Researcher: The feature that stands out at this site is a tyrosine on a target helix, with an arginine one turn further along. The target is an IS30 family transposase from Dolosigranulum pigrum, and the binder is a 75-residue minibinder. What are the starting sequences?

Modeller: The target and the starting binder, in that order:
Target sequence: MSERPESVLNRKEFGHWEADLVKDKKTKNQPAIITLVERQTRFAFTMKINNFKSDAVLMAFQNMLHKKEQLFKSITFDNGSEFSKVHKLETKQLQIYFAHAYSSWERGTNENFNQMLREHIPKGISLHQYSKDYLETVTYFINRMYRACLDGLSAEECFLLAHQPD
Starting binder sequence: MSEKQRKMFAKLRRFFRGEASELYREGIISDDEYDDILDRLDKISPLSEEAIKLLSKIKDLRKEKDAEDLERRAQ

The predicted pose of the binder on its target:
Amino acid sequence: MSERPESVLNRKEFGHWEADLVKDKKTKNQPAIITLVERQTRFAFTMKINNFKSDAVLMAFQNMLHKKEQLFKSITFDNGSEFSKVHKLETKQLQIYFAHAYSSWERGTNENFNQMLREHIPKGISLHQYSKDYLETVTYFINRMYRACLDGLSAEECFLLAHQPD
Amino acid sequence: MSEKQRKMFAKLRRFFRGEASELYREGIISDDEYDDILDRLDKISPLSEEAIKLLSKIKDLRKEKDAEDLERRAQ
């Protein structure tokens, strides 16, 4: 049960996302998984990428956002060098923020999602072994799980309520 | 295969069994398709390529129907 009354919580506006990378190896020529999680609904997009050099990361986000621009008011990244070019995503509608290097608590939404993802993609097994189909299937499952923190709704249900016309 | 992996696949199997049941009740898949999916879910080796393809097929059927429904509402 939450210790904070609803009046203390910030009003949650849809469209504010947290971005992260899930990695096996620190070398940027190895695969990674981009995670992009919406803070209000906990809904996630994921994408497996073959390397996490800064150009590849920028291109991957450009692809993830393509034809979905209305969903994104902001994206928050950490200060990793792989994100050195993501400021180029910024438009009049989309703001790019960078979290403090020591402030993992500022990005708790990604941390919760990454924990669930790691149940299906454990550390110690190369990301080369996990197909894009497997990642999409696991992401689908996580988005449709009923969650107590969402009052028994799934992230997908909350996402659709936030964005679909009645 | 580890105990953790087996438990995780059992969770996925149970979830996608429910998804298949919903697709069937909605008329999206036939009696024969539904029976085939259930039989394969029971027999397919955990985490195999074939298992992953089956789960992905069920996911894709749901996503396709949801997209069609959204498209109809937008018209």
The tyrosine is target Y140 and the arginine is target R144. In the starting model, binder helix 1 meets Y140 with F15, F16 and E19, and helix 3 meets it with K59, R62 and K63. E19 also forms a salt bridge with R144. These structures, and every binding effect we discuss, come from a structure prediction model's scoring of the interface; nothing here is measured.

Researcher: Take I44->L first. Binder I44 sits in the loop before helix 3 and has no lasting contact with the target. Is it true, as my colleague thinks, that this variant binds more poorly than the starting design? I would value your opinion.

Modeller: No, it is predicted to bind more strongly, so it becomes the incumbent. L44 still touches nothing on the target. Nearby, binder L47 now rests against target Y134, while E19 loses some packing against Y140. The L47 contact may help, but the contacts don't really explain the gain.

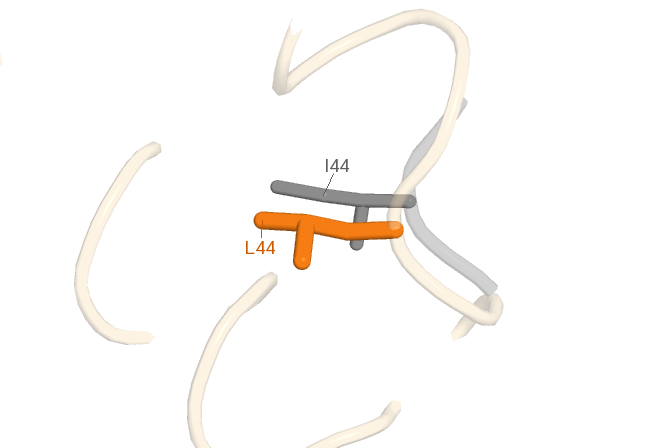
Close-up of I44->L, with the old side chain gray and the new one orange; no target residue, which would be blue, is close enough to be drawn. The close-ups each come from a single predicted structure, whose polar contacts are dashed; the text goes by what most predictions agree on, which may be fewer bonds.

Researcher: Next, L47->Y/K63->Q. In the incumbent, loop residue L47 lies against target Y134, and K63 on helix 3 lies against target Y140. In what direction, if any, would this move binding?

Modeller: Upward, by prediction, and this variant is the new incumbent. Y47 keeps the contact with Y134, and Q63 keeps the one with Y140. An aromatic ring may suit a tyrosine neighbour better than leucine does, but the two mutations came together and can't be credited separately.

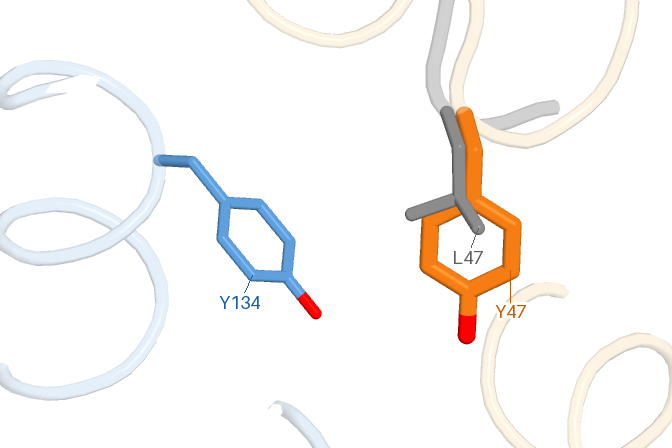
Close-up of L47->Y beside target Y134.

Researcher: If we introduced S45->P, should we expect the binder to improve? S45 is in the same loop and doesn't reach the target.

Modeller: No, expect no meaningful change in predicted binding; the incumbent stays. P45 doesn't reach the target either, which fits the flat result.

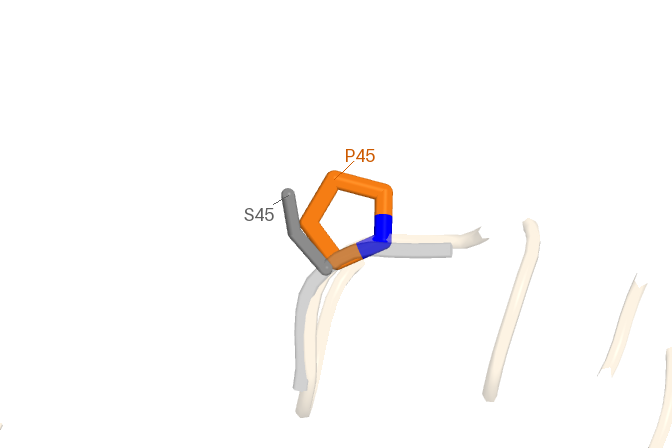
Close-up of S45->P, with no target residue close enough to be drawn.

Researcher: Now K4->H/M8->E/E19->D/I52->Q. On helix 1, K4 is free of the target, M8 covers target E119 and H120, and E19 holds Y140 and R144. On helix 3, I52 sits against target D133 and Y134. My colleague thinks this variant binds more poorly than the incumbent. Is that right?

Modeller: Yes, your colleague is right: the predicted loss is large, and the incumbent stays. H4 gains a hydrogen bond to target E119, and Y47 gains one to that residue's backbone. But E8 brings a negative charge up to E119, D19 keeps its hydrogen bond to Y140 without the salt bridge to R144, and Q52 trades D133 for Y130. L55 also lets go of target T137. The charge changes at 8 and 19 are a likely cause, though the shares can't be separated.

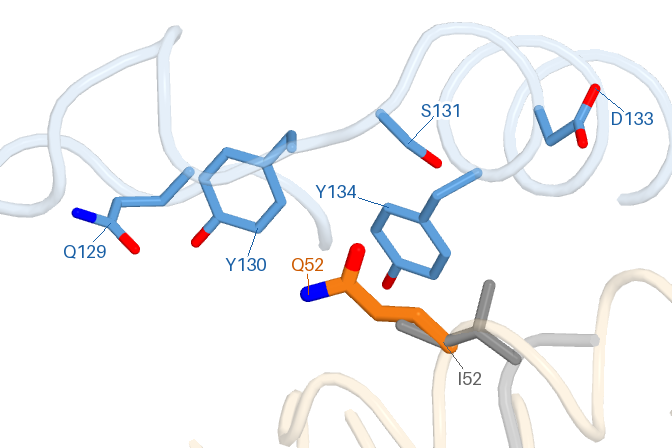
Close-up of I52->Q near target Y130, D133 and Y134.

Researcher: In what direction would K53->M move binding? K53, on helix 3, only grazes target D133.

Modeller: In no direction; predicted binding stays put, and so does the incumbent. M53 makes no lasting contact, and neighbouring S56 loses its touch on D133. Little was at stake at position 53 to begin with.

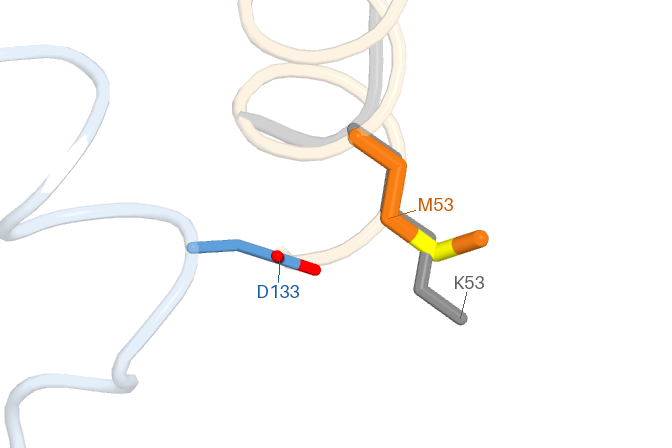
Close-up of K53->M near target D133.

Researcher: If we introduced F15->Y/S45->D/I52->A/K65->Y, should we expect improvement? F15 lies across target Y140, F141 and R144, and I52 against D133 and Y134. S45 and K65 touch nothing.

Modeller: No, expect a steep decline, by prediction; the incumbent holds. The model doesn't settle on a way of docking this variant, so there are no new contacts to read. The smaller, less greasy side chain at 52 may contribute, but four mutations blur the cause.

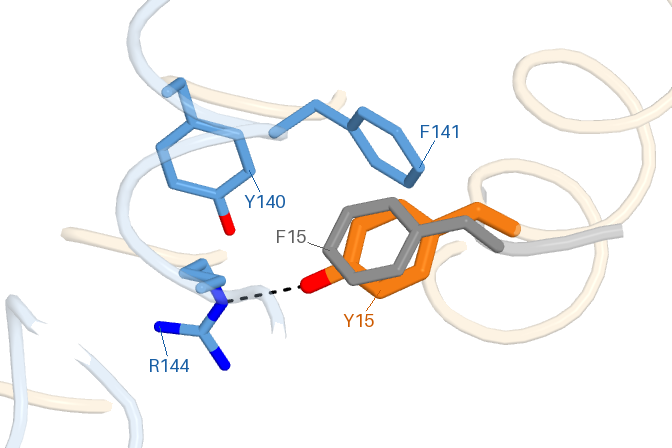
Close-up of F15->Y near target Y140, F141 and R144.

Researcher: My colleague thinks S56->A binds more poorly than the incumbent. S56 is on helix 3, against target D133. Do you agree?

Modeller: No, predicted binding is comparable, and the incumbent stays. A56 still rests against D133, so the serine hydroxyl seems to matter little there.

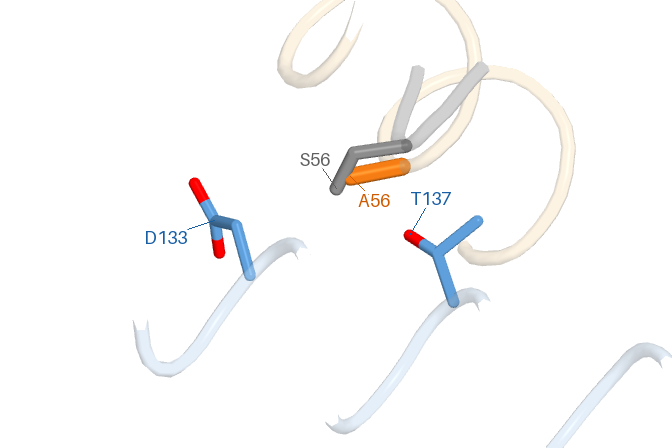
Close-up of S56->A near target D133 and T137.

Researcher: Then S56->H/K59->A. S56 touches target D133, while K59 covers E136, T137 and Y140 and has a salt bridge with E136. Which way does binding go?

Modeller: Downward, and by a large predicted margin; the incumbent is unchanged. H56 stays on D133 and adds a hydrogen bond to E136. A59 keeps only Y140. In this background, the new hydrogen bond may not make up for the lost salt bridge and packing.

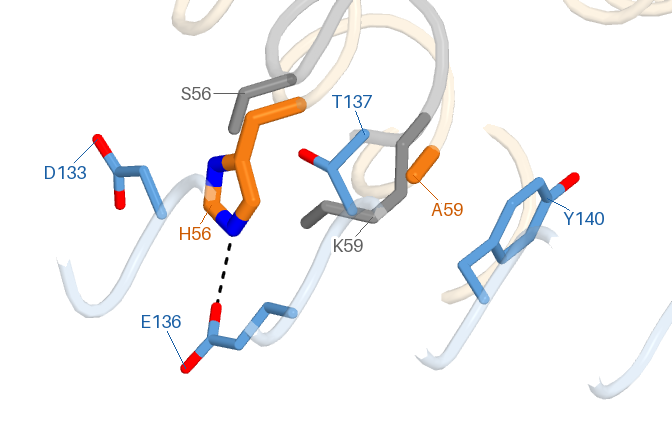
Close-up of S56->H and K59->A near target D133, E136, T137 and Y140.

Researcher: Should we expect L12->R/E19->A/E22->F/Q63->I to improve the binder? L12 sits against target H120 and F141, E19 holds Y140 and R144, and Q63 touches Y140. E22 is free.

Modeller: No, expect a large decline, by prediction, with the incumbent kept. No docked arrangement is reliable enough to give contacts. E19->A removes the partner of R144, and L12->R puts a charge where a greasy side chain met F141; either could hurt.

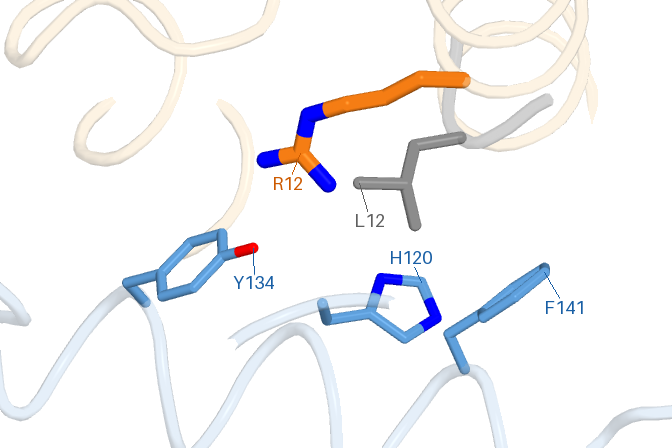
Close-up of L12->R, laid onto the earlier design's pose, near target H120, Y134 and F141.

Researcher: Consider K59->G/R62->N. K59 has the contacts we just covered, and R62 lies against target Y140 with its positive charge close to that of R144. Is my colleague right to expect poorer binding than the incumbent's?

Modeller: Yes, much poorer, according to the prediction, so the incumbent remains. G59 has only a glancing contact with Y140, and N62 little more with Y140 and R144. Both replacements are smaller and probably leave the tyrosine less covered. Easing the like charges at 62 doesn't visibly compensate.

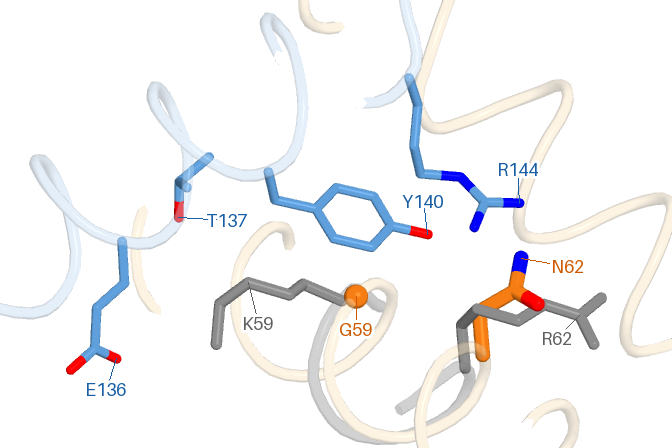
Close-up of K59->G and R62->N near target E136, T137, Y140 and R144.

Researcher: What about I52->V/L55->V/S56->K/K59->R, all on helix 3? I52 meets target D133 and Y134, L55 meets T137, S56 meets D133, and K59 pairs with E136.

Modeller: Downward again, with a large predicted loss, and the incumbent stands. The model finds no dependable placement. The positive charges at 56 and 59 should suit acidic D133 and E136, so charge doesn't explain the result. Slimmer side chains at 52 and 55 are one possibility.

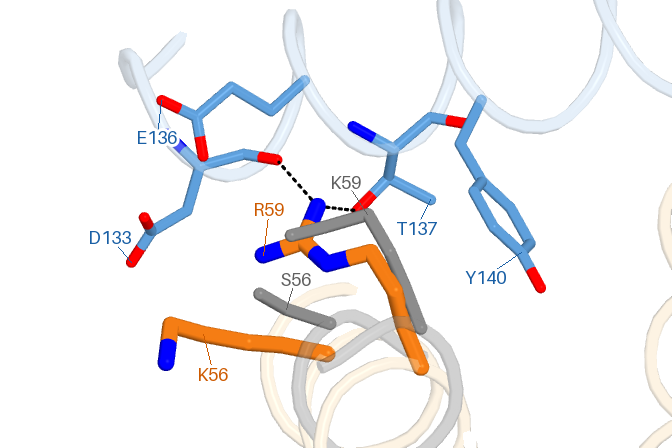
Close-up of S56->K and K59->R near target D133, E136, T137 and Y140.

Researcher: If we introduced I52->A/Q63->K, would the binder improve? I52 covers target D133 and Y134, and Q63 touches Y140.

Modeller: No, expect a large decline in predicted binding; the incumbent stays. Again the docking is too uncertain to list contacts. The starting design already had lysine at 63, so suspicion falls on the lost bulk at 52, though this pair doesn't prove it.

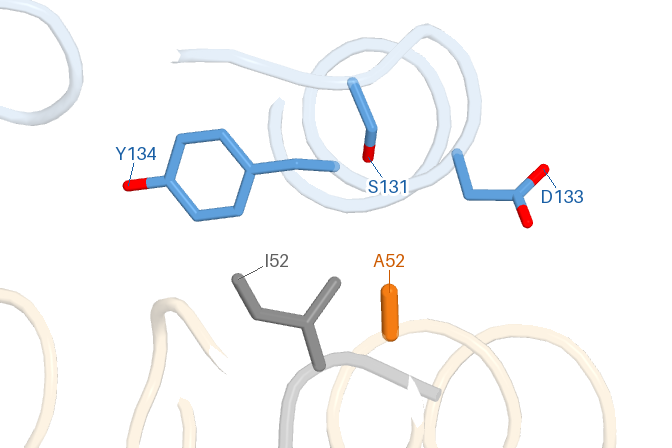
Close-up of I52->A near target S131, D133 and Y134.

Researcher: Next is F15->P/F16->Y/K53->F/K59->L. F15 covers target Y140, F141 and R144; F16 covers T137 and Y140; K53 grazes D133; K59 pairs with E136. My colleague expects poorer binding than the incumbent's. Your view?

Modeller: Your colleague is right, and the predicted drop is large. The incumbent keeps its place, and no trustworthy contacts emerge. Proline fits badly within a helix, so F15->P is a reasonable suspect among the four.

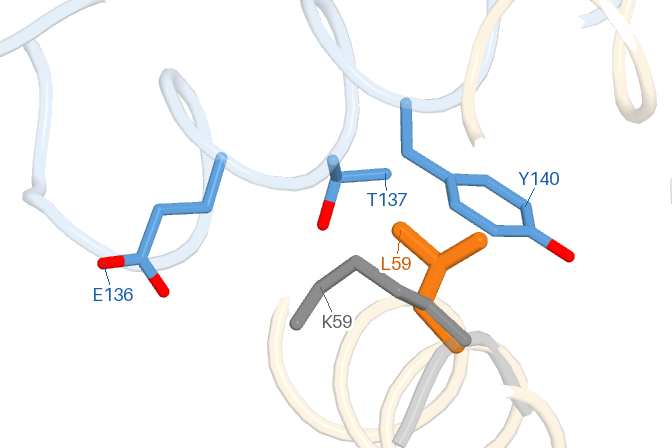
Close-up of K59->L, laid onto the earlier design's pose, near target E136, T137 and Y140.

Researcher: And F15->R/F16->I/I52->A/S56->R? The two phenylalanines lie along target Y140, I52 against D133 and Y134, and S56 against D133. Which direction?

Modeller: Downward, by a large predicted margin, leaving the incumbent in place. The binder has no settled position on the target. R15 would put a positive charge where F15 met R144, a plausible problem, but it isn't isolated from the other three.

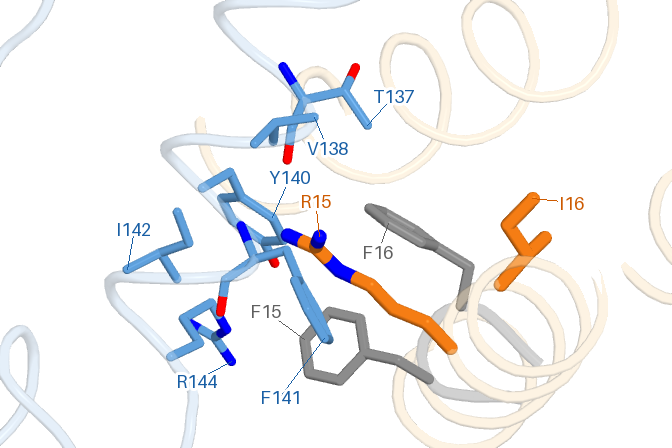
Close-up of F15->R and F16->I, laid onto the earlier design's pose, near target T137, Y140, F141 and R144.

Researcher: Should we expect L12->I alone to improve the binder? L12 lies against target H120 and F141.

Modeller: No, expect a large decline, by prediction; the incumbent stays. Oddly, I12 still touches both H120 and F141. S56 loses D133, but the same loss came with K53->M at no predicted cost. The contacts leave this drop unexplained: the position seems sensitive to side-chain shape as well as greasiness.

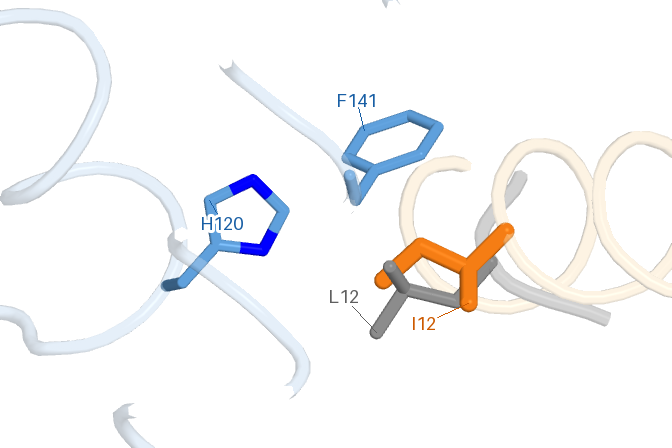
Close-up of L12->I near target H120 and F141.

Researcher: Now L55->M/S56->H/K59->A/D66->N. L55 meets target T137, S56 meets D133, K59 pairs with E136, and D66 holds its negative charge near that of target E156. Does this variant bind more poorly than the incumbent, as my colleague thinks?

Modeller: No, it is predicted to bind more strongly and becomes the incumbent. M55 just brushes T137, and A59 keeps only Y140. H56 touches D133 and E136, with a hydrogen bond to E136. N66 now hydrogen-bonds to E156 and reaches L160, which L70 also touches. Removing the like charges at 66 may be what helps. S56->H/K59->A failed without the other two mutations, but whether L55->M or D66->N makes the difference isn't isolated.

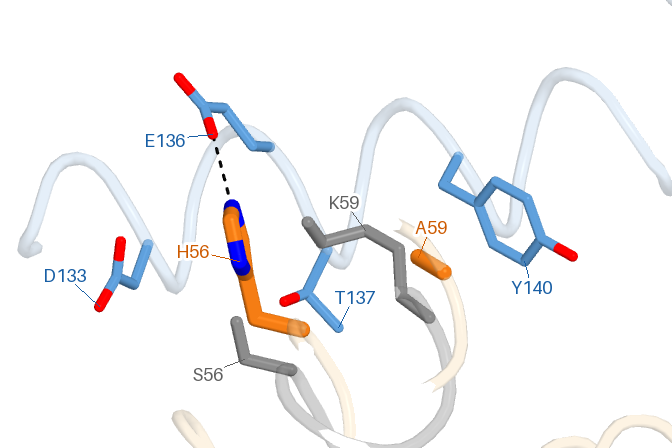
Close-up of S56->H and K59->A near target D133, E136, T137 and Y140.

Researcher: In what direction would F16->N move binding? F16 lies against target T137 and Y140.

Modeller: Downward, with a large predicted loss, so the incumbent stays. The model can't place the variant with confidence. A small polar side chain probably can't replace the broad aromatic surface facing Y140, and here no other mutation shares the blame.

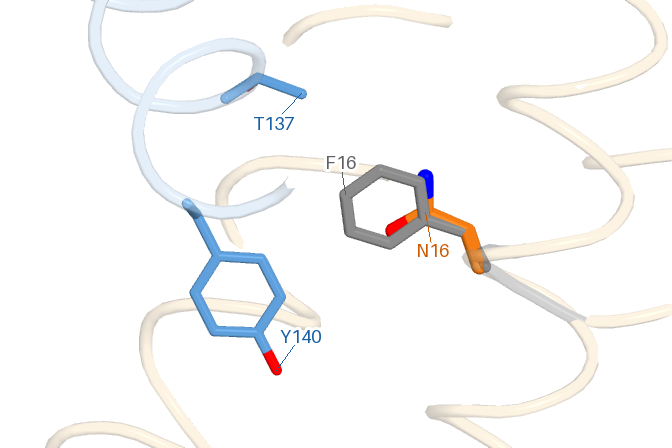
Close-up of F16->N, laid onto the earlier design's pose, near target T137 and Y140.

Researcher: So which design is best overall?

Modeller: The L55->M/S56->H/K59->A/D66->N variant, which also carries I44->L, L47->Y and K63->Q. It is predicted to bind far more strongly than the starting design, through a confidently modelled interface.
Best design sequence: MSEKQRKMFAKLRRFFRGEASELYREGIISDDEYDDILDRLDKLSPYSEEAIKLMHKIADLRQEKNAEDLERRAQ

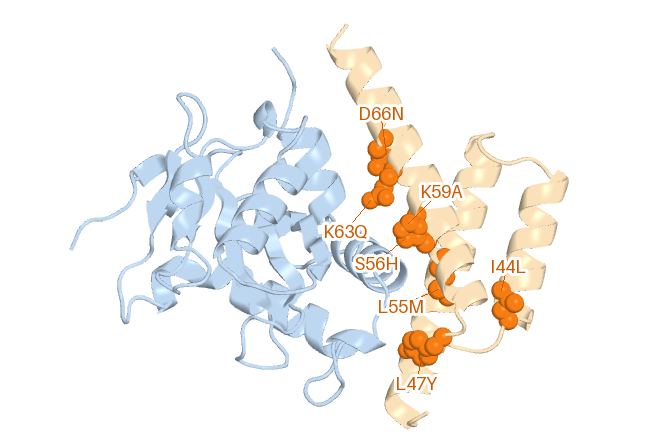
The whole complex, target pale blue and binder pale orange, with the side chains that differ from the start as orange spheres.

Researcher: What does this target want from a binder?

Modeller: The predictions favor a greasy, aromatic face on helix 1 against target Y140 and F141. Keep phenylalanine at 16, where asparagine alone is ruinous, and leucine at 12, where even isoleucine is costly. Keep phenylalanine at 15 too; every variant that changed it fell, though always alongside other mutations. An acid at 19 suits R144, and glutamate is the safer choice because the aspartate variant lost the salt bridge.

On helix 3, keep isoleucine at 52 against D133 and Y134; every replacement came with a large loss, though never alone. Position 47 favors tyrosine facing Y134, and 66 favors asparagine over an acid beside E156, both with shared credit. Histidine at 56 and alanine at 59 work in the best design but not as a pair by themselves, so treat them as dependent on context. Glycine at 59 looks risky. Positions 45 and 53 tolerated their single mutations, while leucine at 44 helps for reasons the contacts don't show.

What to avoid, then, is small or polar side chains facing Y140 on helix 1, extra negative charge near E119 or E156, and trimming the bulk at 52. All of this is what the predictions favor; whether any of these designs really binds is unknown.